Researcher: The target is a TNase-like domain-containing protein from unclassified Flavobacteriaceae, possibly just one domain of it. Its site mixes aromatic loop residues with charged side chains of both signs, so a binder has to cover greasy rings without stranding the charges beside them.

The target sequence: MKKLLLVLFFIPLVSFGQTHSIKRVIDGDTFIIDNGERVRMIGINAPELKDQFGIESKNHLEKLIQYKQVTLVKDDLTKNRDYFKRLLRYVYVGETDISLKMISDGFAKAYLKYKFSKAEQYKLAAKD

The starting design, a 67-residue minibinder: QEEEKDQLAFEIDSIYKELYSEGGNEENYKAFEPIREKLDNPENLSLSELEDLAKQALEIVEKAEKQ

The predicted pose of the binder on its target:
């Protein structure tokens, strides 16, 4: 028993950025974290809530993140914040890229009219 | 500059969706309608004109947040 514990002690901690709880999901591409910051997900565009599938898109994002810890990752090719002071971030739950998941599940579209590092990956996911 | 305009136009249109979520009232949507109409053809707008629209949109958003 005691000898098996030594093996587990050498597993390196994965060093991610700080994780956050979700305060509120706004729509399928925007949410608020526990410190009050608004996060606009890079490279994705969800339907408006008043439009068809807008509520379904929001509900899907809630399913993916609402009771999870998320990691927020900045892209060096984008601004830190948009004009409205929302954080521009990639969003992960564990190793899952949530924007990519929203696109591949059919609940949001890739938005490719400005440069971001994962654009090719999101473009390919949108075709499937 | 063209990419800067595209990004700002997208940001303005994107914040419109938040107005619905932040209290979803018809007054705020009506105030935003002229802005959205101009964004239908953003290639016809200068960067300065887009910045003026962004300021108008921000005023609407800030008013909605205080309601």
């Amino acid at each position: 028993m005691k000898k098996l514990l030594l093996v587990l002690f050498f597993i390196p901690l994965v060093s991610f950025g700080q994780t956050h709880s979700i305060k509120r999901v706004i729509d399928g591409d925007t949410f608020i974290i526990d410190n009050g910051e608004r996060v606009r997900m890079i490279g994705i565009n969800a339907p408006e809530l008043k439009d068809q599938f807008g509520i379904e898109s929001k509900n899907h994002l809630e399913k993916l993140i609402q009771y999870k810890q998320v990691t927020l990752v900045k892209d060096d090719l984008t601004k830190n914040r948009d004009y409205f002071k929302r954080l521009l971030r990639y969003v992960y739950v564990g190793e899952t890229d949530i924007s990519l998941k929203m696109i591949s599940d059919g609940f949001a579209k890739a938005y490719l009219k400005y440069k971001f590092s994962k654009a090719e990956q999101y473009k390919l996911a949108a075709k499937d | 500059q063209e990419e800067e305009k595209d990004q700002l136009a997208f940001e303005i249109d994107s914040i419109y969706k938040e107005l619905y979520s932040e209290g979803g009232n018809e007054e705020n949507y009506k105030a935003f309608e002229p802005i959205r109409e101009k964004l239908d053809n953003p290639e016809n707008l200068s960067l300065s004109e887009l910045e003026d629209l962004a300021k108008q949109a921000l005023e609407i958003v800030e008013k909605a947040e205080k309601q």

Modeller: All structures and binding outcomes here come from computation, not measurement. The binder lays helix 1 across the site, with helix 3 helping to cover the target's Y83 and F84.

Researcher: The first trial is I15V/E18T/S21G, in helix 1. I15 rests on the target's F84 and R86, E18 touches its I26 and pairs with its R38, and S21 hydrogen-bonds to its I26 backbone. What does this do to the interaction?

Modeller: Nothing notable is predicted, and the start remains the working design. V15 keeps the packing, T18 lies against the target's I26 and T30, and G21 only grazes its L49. The salt bridge and hydrogen bond go, so they may matter little here or be offset.

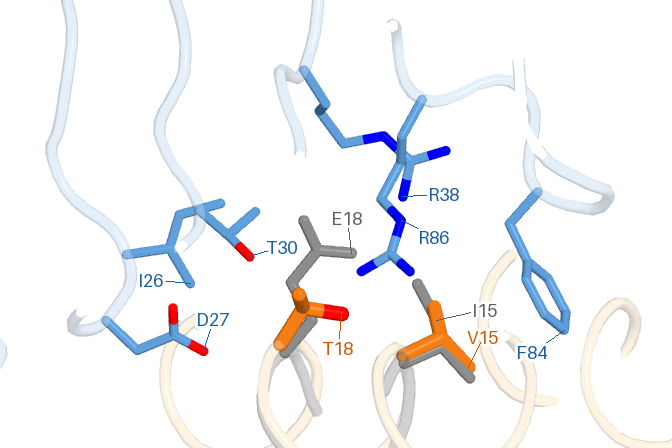
E18T and I15V near the target's I26, T30, R38 and F84, with old side chains gray, new ones orange and target residues blue. Only one of the repeated predictions is pictured each time, with dashes for its possible hydrogen bonds; some don't hold up in repeat predictions, and the text doesn't count them.

Researcher: Binder I12 sits against the target's F84. Is I12N a stronger binder?

Modeller: No, it is predicted to be far weaker, with no reliable pose. A polar amide is probably a poor substitute for hydrocarbon against that ring.

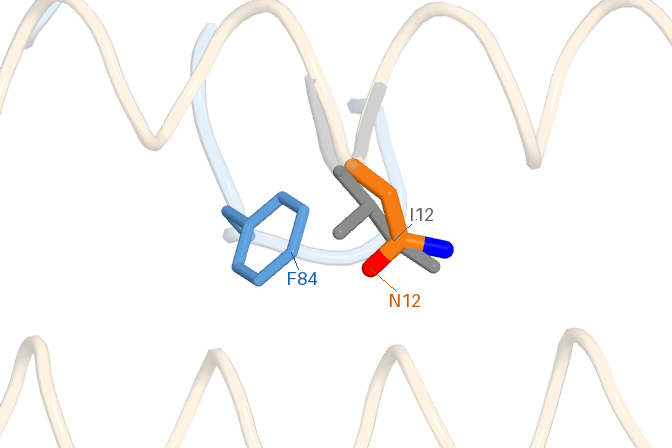
I12N beside the target's F84.

Researcher: Binder Y20 lies on the target's L49 and K50. How does Y20R stack up against the working design?

Modeller: Ahead in predicted binding, so Y20R is carried forward. R20 touches only the target's K50. Arginine might suit an exposed edge near the acidic target residue E48, but the contacts don't explain the gain.

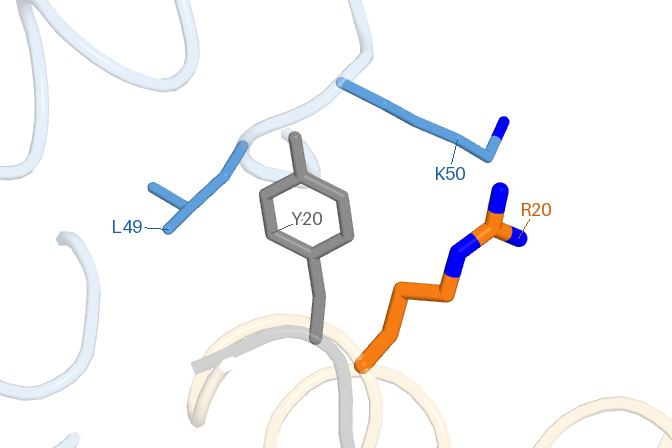
Y20R with the target's L49 and K50.

Researcher: Next is Q7Y/Y16F/E22N. Q7 touches the target's Y114, Y16 brushes its E48, and E22 now pairs with its R24 and contacts its I26. What happens to the interaction?

Modeller: It loosens in the prediction. Y7 stays on the target's Y114 and hydrogen-bonds to its K115 backbone, while binder E3 loses its bond there. F16 has no lasting contact, and N22 reduces the salt bridge to a hydrogen bond. That could be the cost, though the mutations aren't separated.

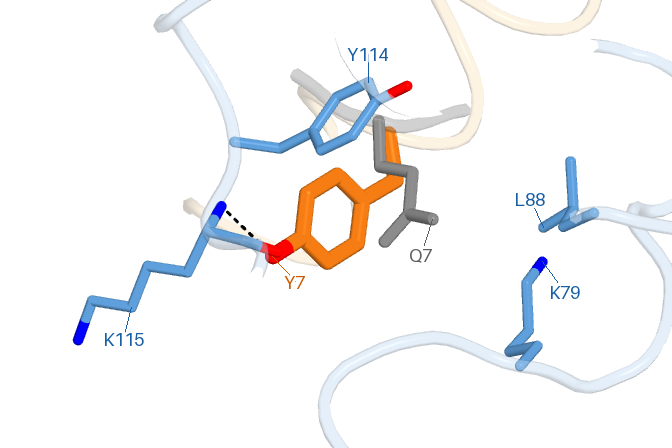
Q7Y near the target's Y114 and K115.

Researcher: Take Q7I alone, replacing that glutamine on the target's Y114. Is it stronger?

Modeller: No, it is expected to bind about as well, and Q7 stays. Isoleucine meets the same ring, suggesting that this contact doesn't need an amide.

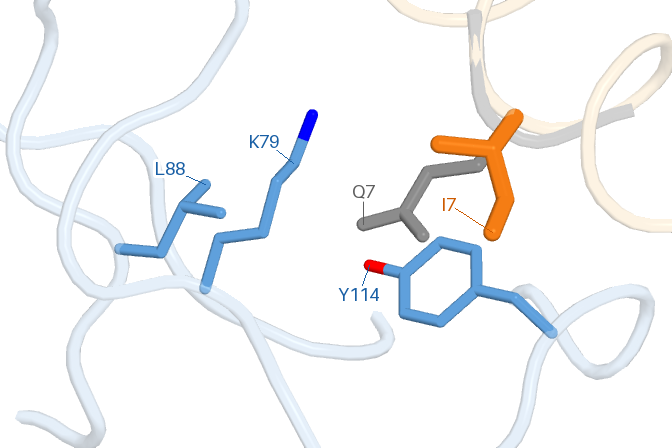
Q7I among the target's K79, L88 and Y114.

Researcher: In S14W/K55I, S14 hydrogen-bonds to the target's R40 and R86, while K55, in helix 3, skims its Y83. How does this compare?

Modeller: Far behind in the prediction, and no dependable pose emerges. Tryptophan probably cannot fit where serine meets the arginines, although K55I may contribute.

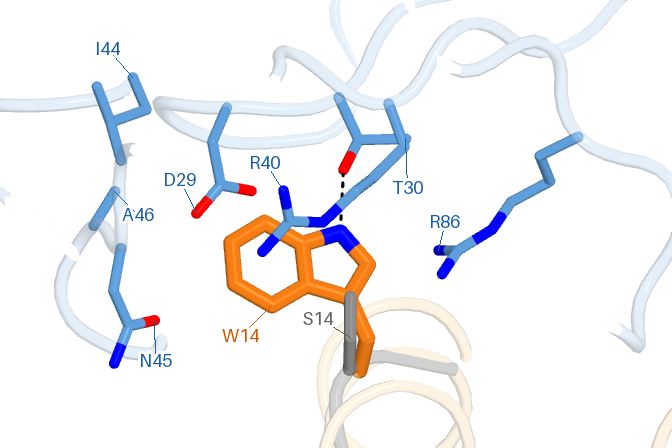
S14W amid the target's D29, R40, N45 and R86.

Researcher: Now F10Q/S14D/Y16R. F10 nestles among the target's R40, N45, Y111 and Y114, S14 bonds to its arginines, and Y16 brushes its E48. What is the effect?

Modeller: The modelled interaction loosens greatly, despite new salt bridges from D14 to the target's R40 and R86 and from R16 to its E48. Q10 hydrogen-bonds to target N45 but leaves R40 and Y114. D14 also sits near target D29, which loses its pairing with binder K17. Lost aromatic packing and charge repulsion plausibly outweigh the new bonds.

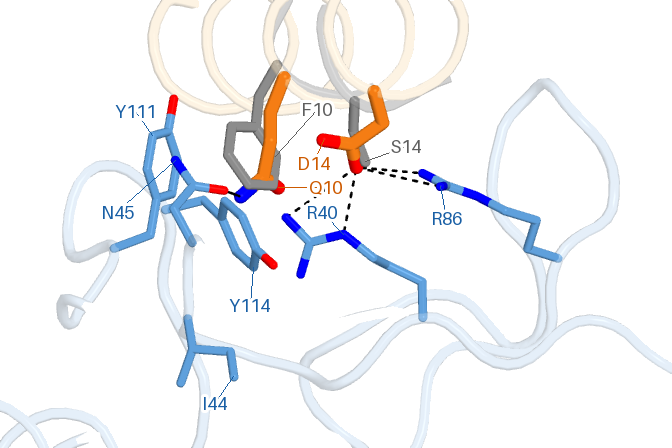
F10Q and S14D with the target's R40, N45, R86, Y111 and Y114.

Researcher: S21 currently touches the target's I26 and L49. Is S21G on its own a stronger binder?

Modeller: No, it is predicted to be weaker. G21 hardly reaches the target's L49, binder E18 loses packing on its R38, and binder E22 loses the bridge to its R24. Glycine may slacken this end of the helix. It was tolerated in the first trial, so the cost seems to depend on its neighbours.

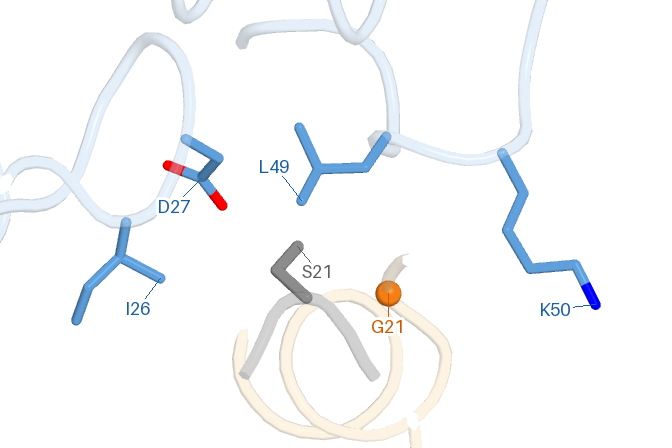
S21G near the target's I26, D27 and L49.

Researcher: S21K/E22K changes the same serine, plus the glutamate paired with the target's R24. Where does it stand?

Modeller: Behind the working design in computed binding. Neither lysine holds a contact, and binder E18 again loses packing on target R38. Positive charge is probably unwelcome so near the target's R24 and R38.

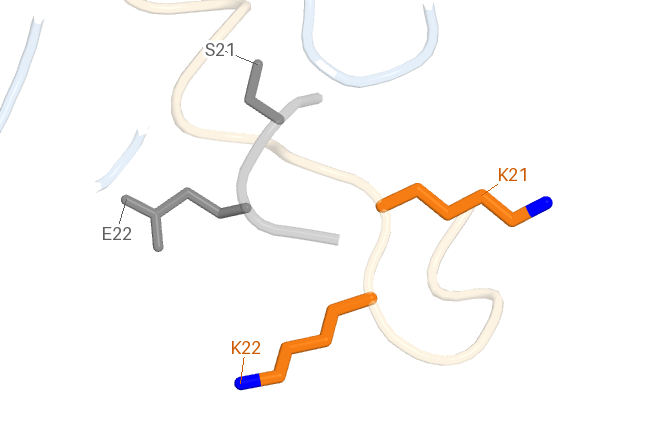
S21K and E22K, with the old binder laid onto the new pose and no target residue near enough to draw.

Researcher: L58, in the binder's helix 3, covers the target's Y83 and F84. What does L58R do?

Modeller: It is predicted to loosen the interaction severely, leaving no trustworthy pose. The likely trouble is a long, charged side chain where leucine fits against the rings.

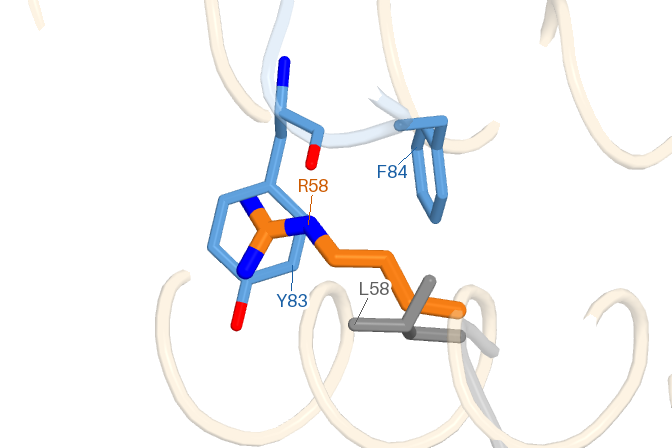
L58R, laid onto the earlier design's pose, with the target's Y83 and F84.

Researcher: Consider E11L/E51Q. E11 pairs with the target's K79, hydrogen-bonds to its Y83 backbone, and touches its F84 and like-charged D82. E51, in helix 3, grazes its Y83. Is the variant stronger?

Modeller: No, far weaker by prediction, and its placement is uncertain. Leucine can make neither of glutamate's polar bonds, which makes it the likelier cause, though E51Q comes with it.

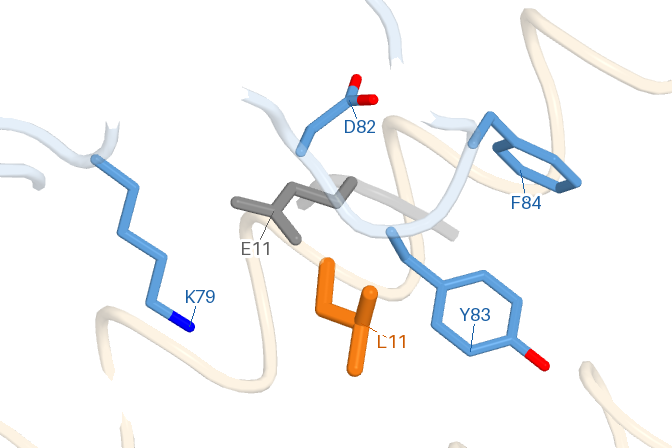
E11L with the target's K79, D82, Y83 and F84.

Researcher: How does I15V alone stack up, shortening the side chain on the target's F84 and R86?

Modeller: Roughly level in the prediction, so I15 stays. Valine keeps the target's F84 and lets go of its R86, hinting that the ring is the more useful contact.

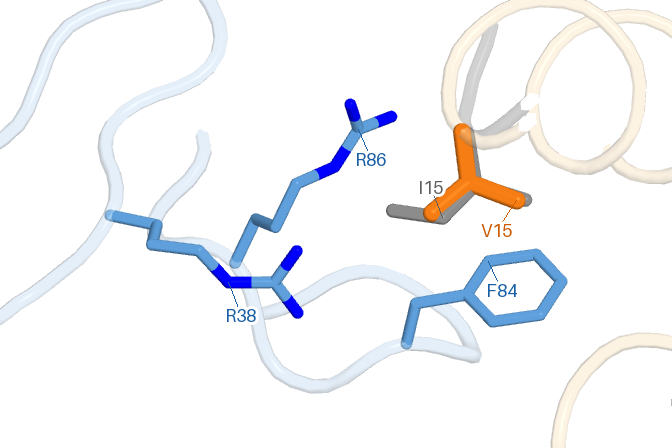
I15V with the target's R38, F84 and R86.

Researcher: S14E/I15K replaces the serine bonded to the target's R40 and R86 and the isoleucine on its F84 and R86. What does that do?

Modeller: The predicted interaction becomes much looser. E14 pairs with target R40 but lies near its D29, and K15 still touches target F84 but approaches its R38. Binder K17 loses its bonds to the target's D29 and N45. Each new charge meets a like one, which probably hurts.

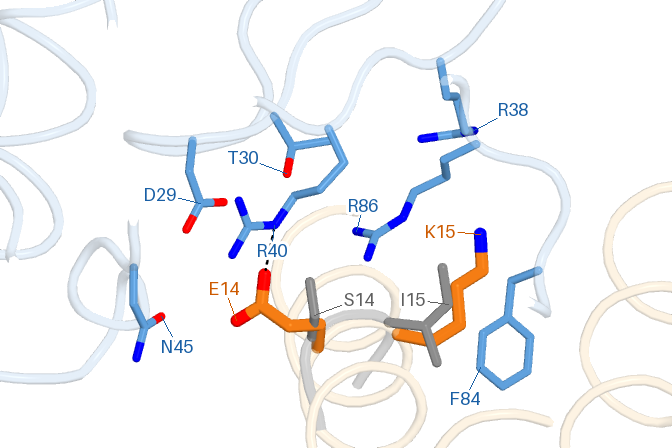
S14E and I15K among the target's D29, R38, R40, F84 and R86.

Researcher: In Q7I/E18S, Q7 touches the target's Y114, and E18 lies on its I26 and forms salt bridges with its R38 and R86. Is this a stronger binder?

Modeller: Yes, it is predicted to be stronger, and both mutations join the working design. I7 stays on the target's Y114, S18 hydrogen-bonds to its T30, and binder K17 moves away from its D29 and R40. Q7I alone was level, which points to E18S or the combination. A small hydroxyl may sit more easily here than a partly buried glutamate.

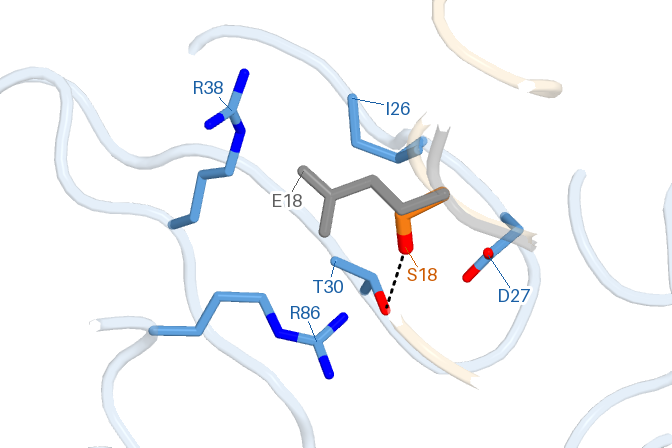
E18S with the target's I26, T30, R38 and R86.

Researcher: Next, Y16K/R36A/A57P. Y16 brushes the target's E48, R36 in helix 2 pairs with it, and A57 in helix 3 touches the target's F84. How does it compare?

Modeller: It falls behind in modelled binding. K16 and A36 make no stable contact, though binder R20 takes up the target's E48. P57 still touches target F84, but binder L58 leaves target Y83. Proline may distort helix 3, and losing R36 could also count.

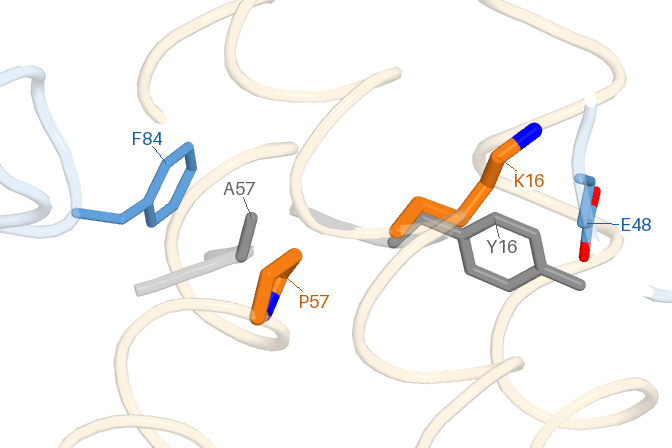
A57P and Y16K with the target's F84 and E48.

Researcher: For E3K/D6T/R36Y, E3 skims the target's Y114 and K115, D6 skims its Y111 and K113, and R36 pairs with its E48. What happens to the interaction?

Modeller: It is expected to loosen. K3 and Y36 hold no contact, and T6 remains marginal. The lost salt bridge may matter, as may removing acids near the target's lysines.

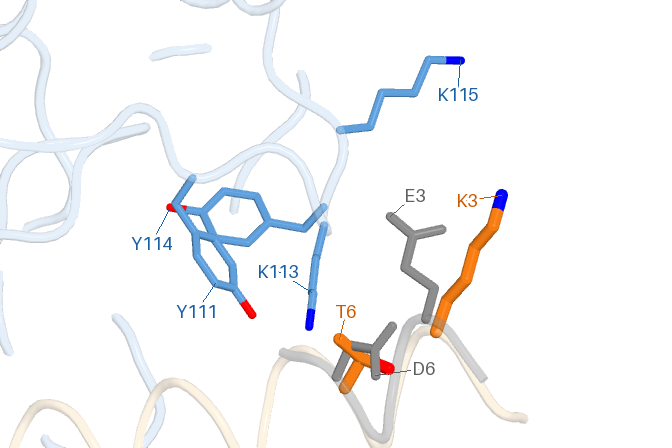
D6T and E3K near the target's Y111, K113, Y114 and K115.

Researcher: F10V/E11S changes the ring among the target's R40, N45, Y111 and Y114, and the glutamate bonded to its K79 and Y83 backbone. Is it stronger?

Modeller: No, predicted binding is much weaker. V10 retains only the target's Y111, and S11 only its F84. Both seem too short to reach the other partners, and their effects can't be told apart.

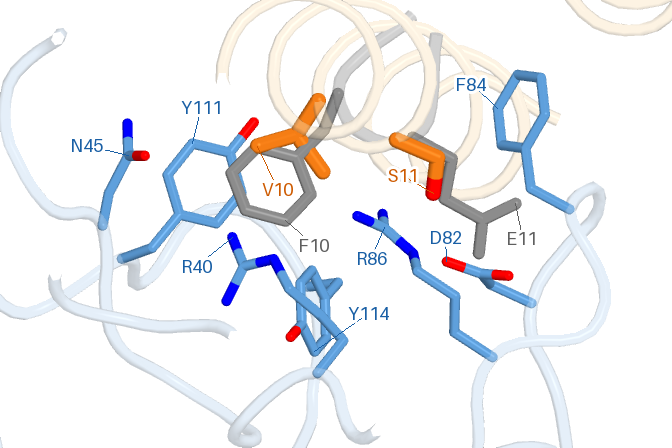
E11S and F10V with the target's R40, N45, F84, Y111 and Y114.

Researcher: How does S21V stack up, replacing the serine against the target's I26 and L49?

Modeller: Behind, according to the prediction. Valine keeps no contact despite those hydrophobic neighbours. Together with glycine and lysine, this suggests a preference for a small side chain that can hydrogen-bond.

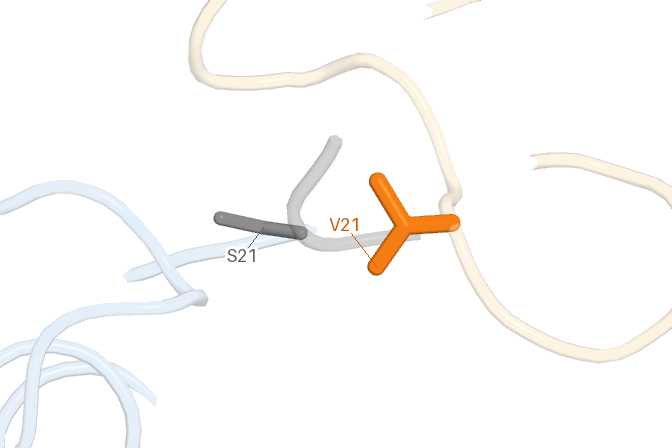
S21V, with the old binder laid onto the new pose and no target residue within drawing range.

Researcher: Now I15V/F32W/E65R. I15 rests on the target's F84 and R86, F32 in helix 2 has no regular target contact, and E65 in helix 3 pairs with the target's R38. What does this do?

Modeller: It tightens the predicted interaction, and all three are kept. V15 stays on target F84, and W32 remains off the interface. R65 hydrogen-bonds to the target's F84 backbone and lies against its R38 despite their like charge. Binder S21 gains bonds to the target's R24 and I26, while binder S18 loses its bond to target T30. I15V was level earlier, so R65's new contacts or an internal effect of W32 are plausible causes, though neither is isolated.

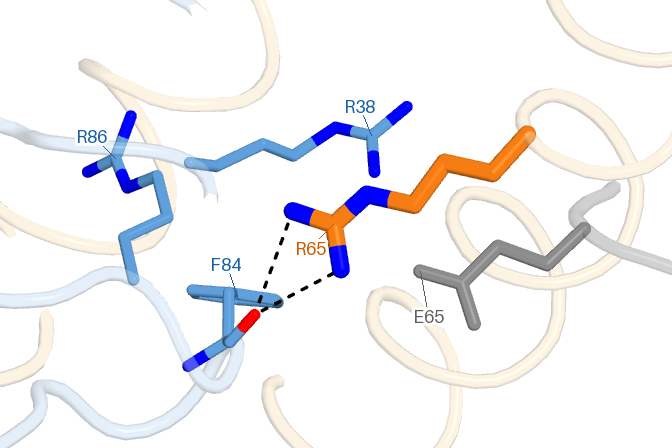
E65R with the target's R38, F84 and R86.

Researcher: Which design is best overall?

Modeller: That one, carrying Q7I/I15V/E18S/Y20R/F32W/E65R. Its predicted binding is far better than the start's, and its interface is modelled with confidence.

The final sequence: QEEEKDILAFEIDSVYKSLRSEGGNEENYKAWEPIREKLDNPENLSLSELEDLAKQALEIVEKARKQ

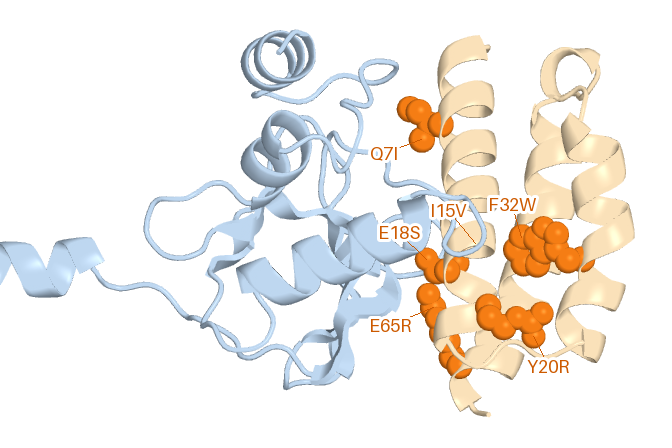
The final complex, with the target pale blue, the binder pale orange and side chains that differ from the start as orange spheres.

Researcher: What does this target want from a binder?

Modeller: The predictions favor hydrophobic cover for the target's Y83 and F84, especially from binder I12 and L58, with isoleucine or valine at 15. They favor keeping the binder's aromatic F10 by target Y111 and Y114, and its E11 reaching target K79 and the Y83 backbone. Small hydroxyls suit binder positions 14, 18 and 21: in the final model S14 bonds to the target's R40 and R86, S18 to its D27, and S21 to its I26 backbone. Binder E22 supplies an acid for target R38. Arginine is favored at binder position 20 and fits at 65, while 7 accepts glutamine or isoleucine.

They disfavor asparagine at binder position 12, arginine at 58, and glycine or valine at 21. Variants with bulk or acid at 14, lysine at 15, 21 or 22, proline at 57, or without R36 also fare worse, though always alongside other mutations. Here, extra salt bridges are a poor guide to predicted binding, and fit and neighbouring charges appear to matter more.